Side-chain changes in a minibinder against catabolite gene activator protein

The target, catabolite gene activator protein from Pseudomonadota: MCKMLQIIQKLAPVSSREWERAEHLFHFRSYEDDGIIFSADDKPEEIHFLTQGIGRYFYIDSEGREKNKSLVQAGGAFASISTLVSGEASHFYTQAITPCQTAAINYRSLIMLSDENKNWALFLRRIYENLALKKERREAAFLMLSARQRYECFLAEFGEESRLIPLRQVAMYLGITDVSLSRIRKEMALI

The starting 65-residue minibinder: MMTELEKIKKAERELVEALKENGASYEDVKYYLGKFFLAALSIVMEHADEGSEEVAEALDYILHP

Predicted starting complex, target first:
Amino acid sequence: MCKMLQIIQKLAPVSSREWERAEHLFHFRSYEDDGIIFSADDKPEEIHFLTQGIGRYFYIDSEGREKNKSLVQAGGAFASISTLVSGEASHFYTQAITPCQTAAINYRSLIMLSDENKNWALFLRRIYENLALKKERREAAFLMLSARQRYECFLAEFGEESRLIPLRQVAMYLGITDVSLSRIRKEMALI
Amino acid sequence: MMTELEKIKKAERELVEALKENGASYEDVKYYLGKFFLAALSIVMEHADEGSEEVAEALDYILHP
């Protein structure tokens, strides 16, 4: 069973036959580490599902500094919702951190599938719900947890793949400095 | 007159304040914020096909990738 079908079936009961009929709408791509999936000011019309690897959303602030919005594992997605809904340019970049594989579909094609088939409609709904819940979890963690506790959550979330993410990227994701992360990691090693 | 995004942010802020005042745990905050954002998503998605900037702005906030 291909990785994209496995990801779909975690969210909705799309059958293998339903997948086979829609498979031609999905475009499978590979990115080397540091490869850009889409850039700020692009108008990406696809949803890019991450099937292998780790990537990120980031933006560049008014001082020219990179700020991570999100880290993404396989099973997650890259999209500019404002582009898909209103045609506005993306406000952020999406990028591979490790070598990545993606399955991309034009958003309008996914809408057409959803209009014709309740399982695809459920898949689309579940994608939106998962994005909202990811936002909620990130906000709750920032509101309620210390930096050390957020780092512990990161390690649990990413498991062995956490070693593949540069520490600078981790610090940005946690909303702390490199120095603060180094200090936290030292404290945890001494315990 | 407040935009849909401003209404959502105001309601979110009030929810978080109430949860903290009642000594809510991290798990409680996660649970209630989850319910809040799913409800907000459901309401805003009913208007997503209109393609308005106000709807797009609200969705962007709720779905913050």

The site centers on a helical stretch of the target from Y128 to M144, where nonpolar side chains lie among charged ones. Binder helix 2 runs along it, with Y26, V29, K30 and L33 around target A140, F37 against target K135 and E136, and L38, L41 and M45 toward target Y128 and E129. Binder helix 3 and the tail after it reach a neighboring patch at target I81 and V85. All structures and binding changes described here are computational predictions, not experimental observations. Each round starts from the best design so far, called the parent.

In round 1, upon K30R and H64Q, the complex is predicted to form more readily. On helix 2, K30 touches only target A140, whereas R30 also lies against E136 and R137 and forms a salt bridge with E136, despite the like charge of R137. In the tail, H64 grazes target K69 and K135, while Q64 rests on I81 and F92 and hydrogen bonds to the I81 backbone. Either change could account for the gain, and both are carried forward.

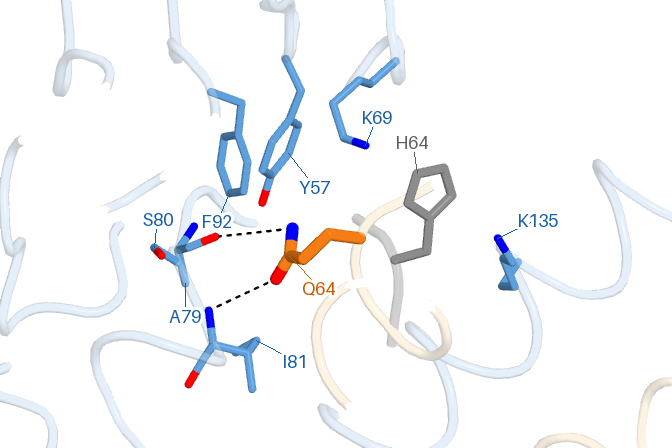
H64Q near target K69, I81 and F92, with the old side chain in gray, the new one in orange and target residues in blue. Dashes in these pictures mark polar contacts in a single prediction; the discussion ignores those that don't recur across predictions.

In round 2, the model suggests that R30K and A56S leave affinity lower than the parent's. K30 keeps the same neighbors but loses the salt bridge to target E136. On helix 3, S56 trades alanine's contact with target E88 for a hydrogen bond to S86, and binder E53 also leaves E88. The new bond apparently does not repay these losses.

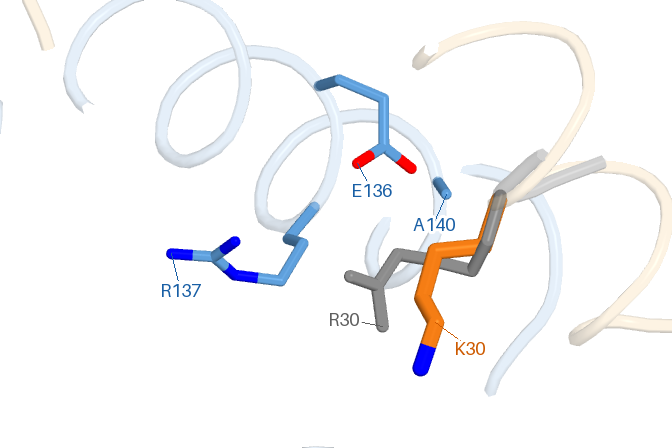
R30K beside target E136, R137 and A140.

In round 3, modelled binding after V29S and L38Y moves sharply downward. In the parent, these helix 2 residues cover separate spots, V29 on target A140 and M144, and L38 on target E129 and L133. The variant cannot be placed reliably, so its contacts are unknown. Serine may be too polar for the first spot, or tyrosine too bulky for the second.

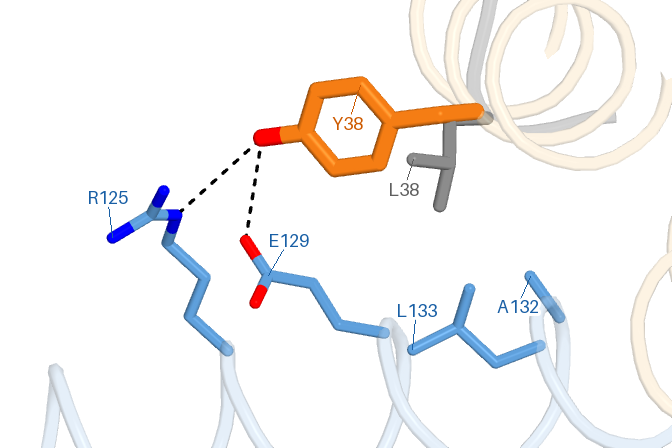
L38Y with target E129, A132 and L133.

In round 4, the variant with E4L and E53K behaves as an improved binder in the prediction. Position 4, on helix 1, has no lasting target contact before or after. On helix 3, K53 lies against target E88 as E53 does, but no longer brings a negative charge to it. Relief of that repulsion is a plausible cause, though it is not tested alone. Both changes enter the parent.

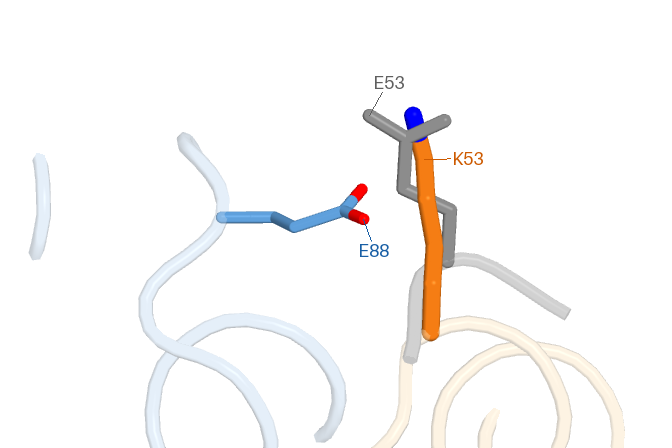
E53K beside target E88.

In round 5, upon R30K and Q64H, the modelled complex forms less readily. K30 again lacks the salt bridge to target E136. H64 touches target Y57, I81 and F92 and bonds through its backbone to K135, but loses the hydrogen bond to the I81 backbone. This reversal supports round 1 without separating its two changes.

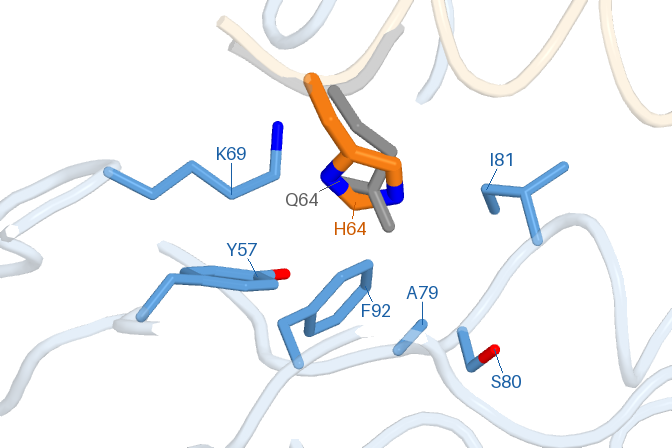
Q64H among target Y57, I81 and F92.

In round 6, the model suggests that E12D and Y26R leave affinity far lower. On helix 1, D12 retains the negative charge near target E139. On helix 2, R26 keeps tyrosine's contacts with target M144 and L145 but not A140. Binder V29 also leaves A140, and binder Y61 loses its backbone hydrogen bond to target K135. This nonpolar end of the site probably suits an aromatic ring better than a charge.

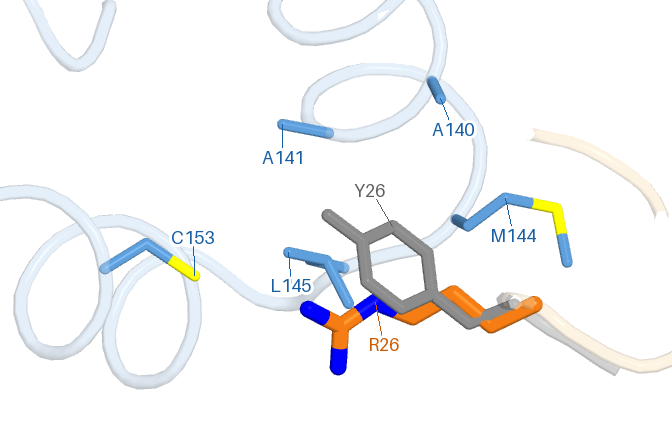
Y26R near target A140, M144 and L145.

In round 7, predicted binding after R30Y and I62Q falls steeply. The parent's R30 pairs with target E136, while I62, on helix 3, only brushes target L131, A132 and K135. No dependable arrangement emerges for the variant. Tyrosine cannot make the salt bridge, and glutamine might disturb the binder's own packing, but both explanations are conjecture.

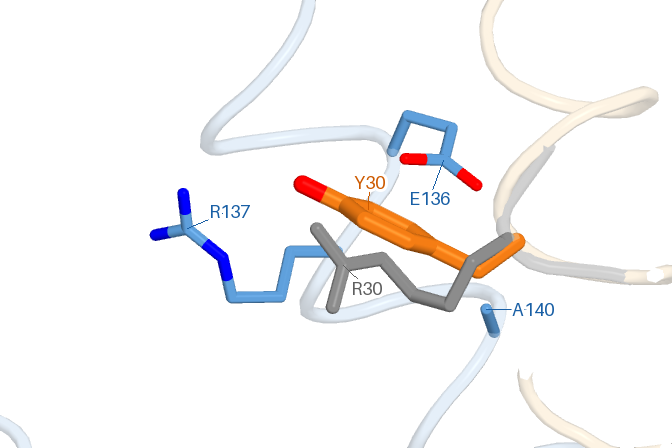
R30Y with target E136, R137 and A140.

In round 8, the variant with D28E and Q64H is predicted to bind about as well as the parent, which is retained. Position 28, on helix 2, has no persistent target contact in either form. H64 shifts from target I81 and F92 to Y57 and K69, giving up the hydrogen bond, while binder R30 and F37 lose target A140 and E139, respectively. Q64H is tolerated here, which hints that R30K matters more in round 5.

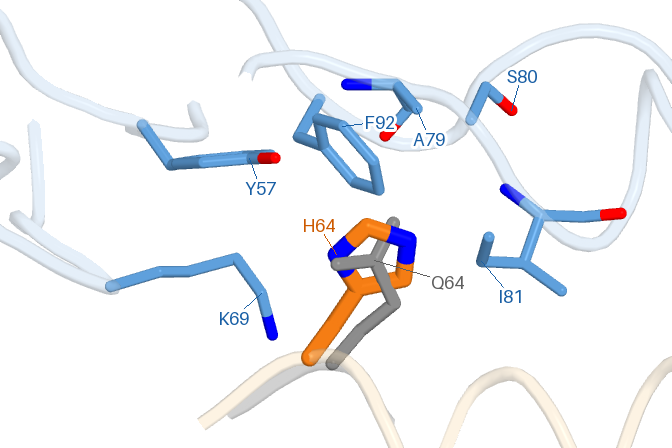
Q64H near target Y57, K69 and I81.

In round 9, upon K20E and Q64I, the complex is expected to form less readily. Position 20, on helix 1, only skims target L143 with either charge. I64 lies against target Y57, K69 and F92, but leaves I81 and has no side-chain group for hydrogen bonding. Since round 8 loses the I81 bond at little apparent cost, the charge reversal or isoleucine's branched shape may contribute.

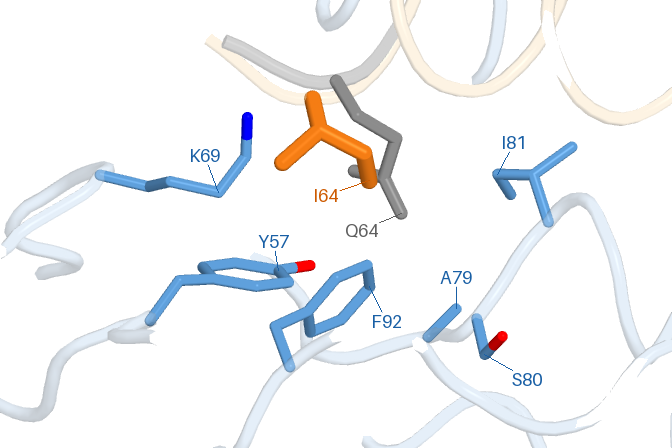
Q64I among target Y57, K69 and F92.

In round 10, the model puts affinity with E12L and L41Q far below the parent's. E12L removes an acid near target E139, and L41Q puts a polar amide where helix 2 meets target Y128 and E129. The variant's placement is too uncertain to read. Loss of leucine's nonpolar cover over Y128 is a reasonable suspect, although E12L cannot be excluded.

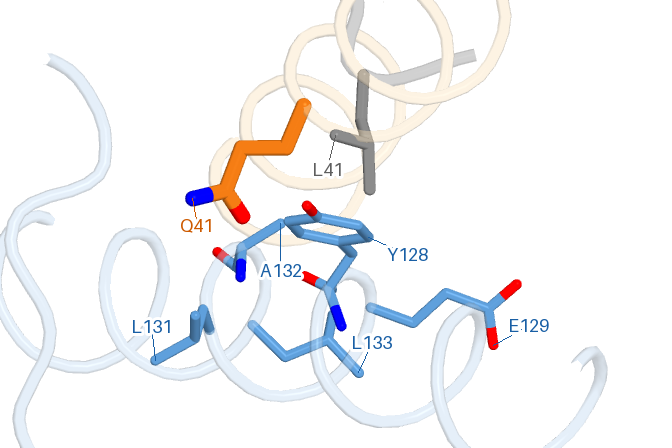
L41Q near target Y128 and E129, with the variant laid onto the parent's pose.

In round 11, computed binding after R30L and Q64N moves downward. L30 still touches target E136 and R137, but loses A140 and cannot form a salt bridge. N64, one carbon shorter than glutamine, keeps only target F92. Binder V29 and F37 also lose target A140 and E139, respectively, so the decline may reflect a thinner interface in both regions.

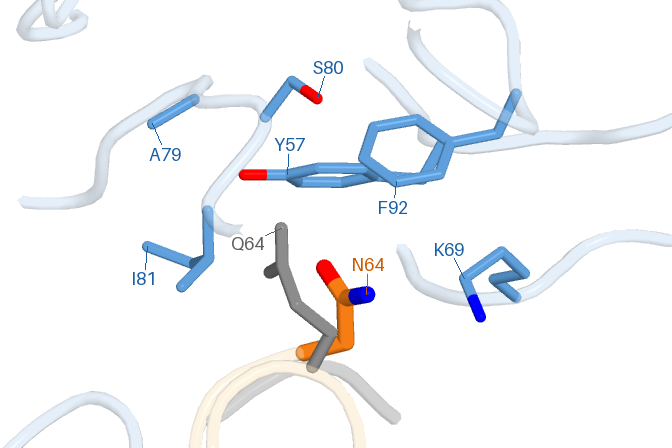
Q64N near target I81 and F92.

In round 12, the variant with R30Y and L33N behaves in the model as a severely compromised binder. In the parent, these residues sit one helical turn apart and both cover target E136 and A140. No trustworthy structure of the new complex is available, but removing a charge pair and an adjacent nonpolar contact together could undermine the middle of the interface.

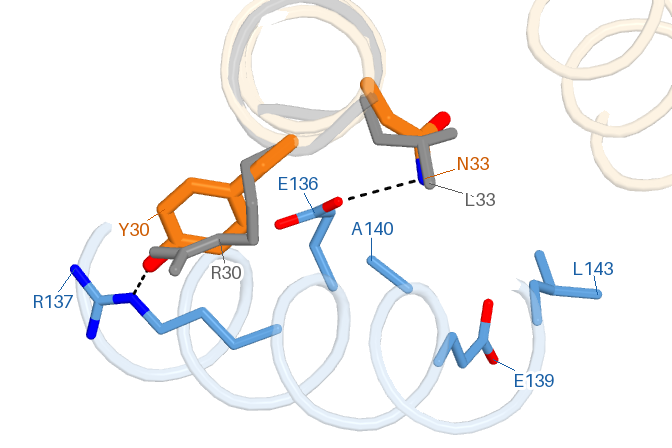
R30Y and L33N with target E136, R137 and A140.

In round 13, upon L38Y and G51R, the predicted complex forms much less readily. L38 fits against target E129 and L133, whereas Y38 scarcely reaches E129. In the loop before helix 3, R51 makes fuller contact with target S86 than glycine does, but approaches the positive R108. Binder M45, L63 and Y26 lose target Y128, A132 and M144, respectively, despite some new packing by binder E12 and Y26. Both L38Y variants fare badly, suggesting that the ring fits poorly.

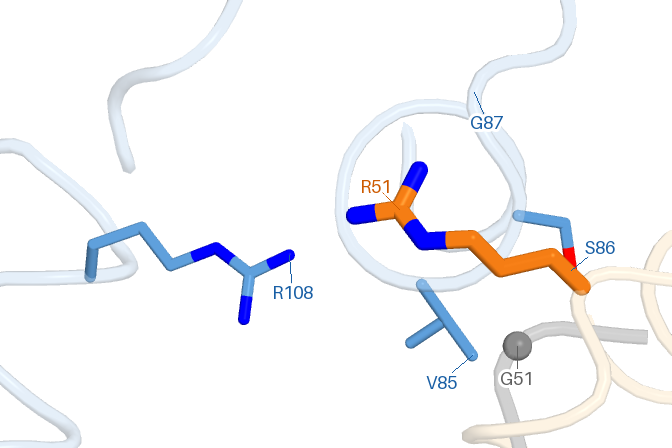
G51R near target V85, S86 and R108.

In round 14, the model suggests that R30L and L33I reduce affinity. L30 retains only target R137, and I33 only target E136. Both leave target A140, as does binder V29. Binder F37 exchanges target E139 for A132, and binder Q64 gains a backbone hydrogen bond to target K135, but these seem insufficient to offset the missing salt bridge and the lost packing around A140.

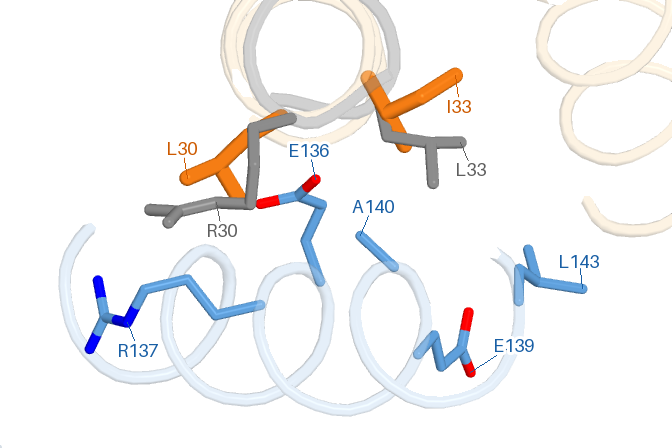
R30L and L33I beside target E136, R137 and A140.

In round 15, modelled binding after M45F and Y61N drops far below the parent's. On helix 2, F45 meets target Y128 as methionine does. On helix 3, N61 keeps the backbone hydrogen bond to target K135 but loses tyrosine's packing against it, and binder R30 leaves target A140. An aromatic ring can cover the hydrocarbon part of a lysine, so its removal may matter, though the contacts do not fully explain so large a fall.

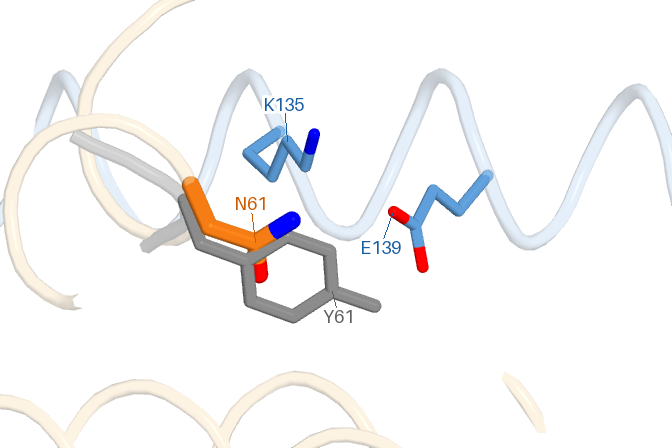
Y61N near target K135 and E139.

In round 16, the variant with R30K and F37S behaves as a roughly equivalent binder in the prediction, and the parent stays. K30 loses target E136 altogether. S37 gives up phenylalanine's contacts with target K135 and E139 but hydrogen bonds to E136. Binder E12 gains a salt bridge to target K135, though it nears the like charge of E136, and binder Y26 gains target A141. These new interactions may compensate for the losses.

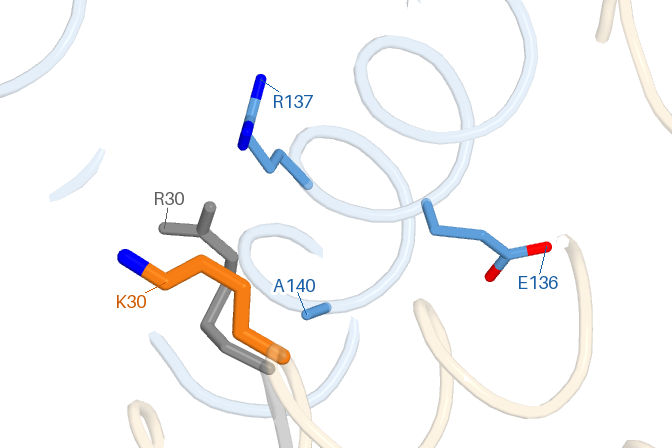
R30K with target E136, R137 and A140.

In round 17, upon E12S and D28E, the complex is computed to form less readily. S12 removes the like charge near target E139 but hardly touches it, and position 28 still has no stable contact. Binder V29 and R30 lose target A140, while binder Q64 gains target Y57 and loses its bond to I81. Because D28E is tolerated in round 8, E12S is the likelier cause, so removing an apparent repulsion need not help.

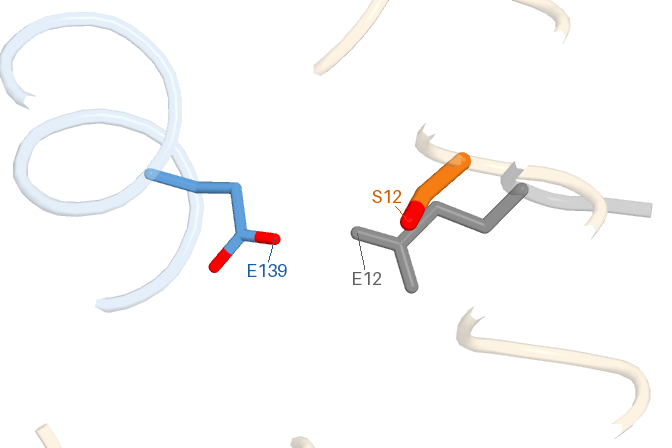
E12S beside target E139.

In round 18, the model suggests that S42E and P65F leave affinity far higher. On helix 2, S42 has no lasting target contact, whereas E42 forms a salt bridge with target R125. At the binder's terminus, P65 offers only a backbone hydrogen bond to target K69. F65 instead nestles among target Y57, A79, I81 and L131, a nonpolar cluster well suited to a phenyl ring, and bonds through its backbone to S70 and K134. Binder Q64 leaves target I81 and F92, rests on K134 and hydrogen bonds to the backbones of K69 and L131. The charge pair and the reseated tail may each contribute, and both changes are kept.

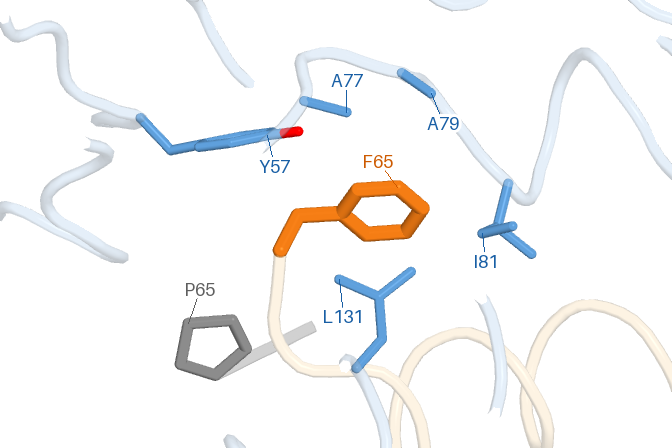
P65F among target Y57, A79, I81 and L131, with the old binder laid onto the new pose.

The best design carries E4L, K30R, S42E, E53K, H64Q and P65F. It is predicted to bind far better than the starting design, and its interface is modelled with confidence.

Its sequence is: MMTLLEKIKKAERELVEALKENGASYEDVRYYLGKFFLAALEIVMEHADEGSKEVAEALDYILQF

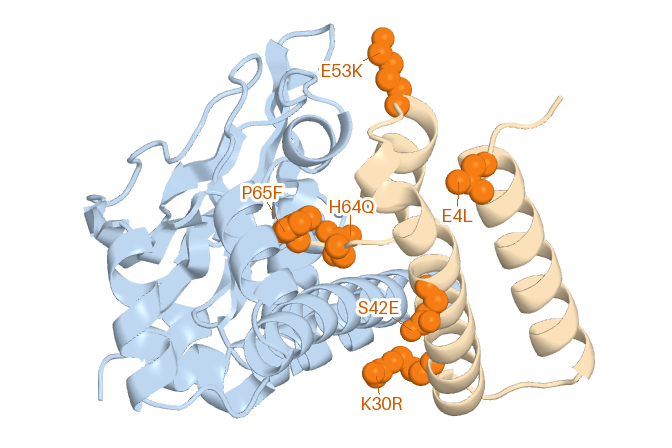
The final complex, with the target in pale blue, the binder in pale orange and side chains that differ from the start as orange spheres.

The predictions favor a largely nonpolar face on binder helix 2, with Y26, V29 and L33 around target A140 and M144, L38 against target L133, and L41 and M45 over target Y128. They also favor complementary charges beside this face: arginine at 30 for target E136, glutamate at 42 for target R125 and lysine at 53 near target E88. Toward the binder's end, they favor Y61 against target K135 and a phenylalanine at 65 in the cluster around target Y57 and I81, with Q64 supplying hydrogen bonds.

The predictions argue against polar replacements for binder V29, L33, L41 and I62, tyrosine at 30 or 38, leucine at 30, and loss of the rings at 26 and 61. No replacement of binder E12 accompanies a gain, whereas F37 can give way to a hydrogen-bonding serine in at least one setting. Because every round pairs two changes, these preferences for individual positions remain inferences.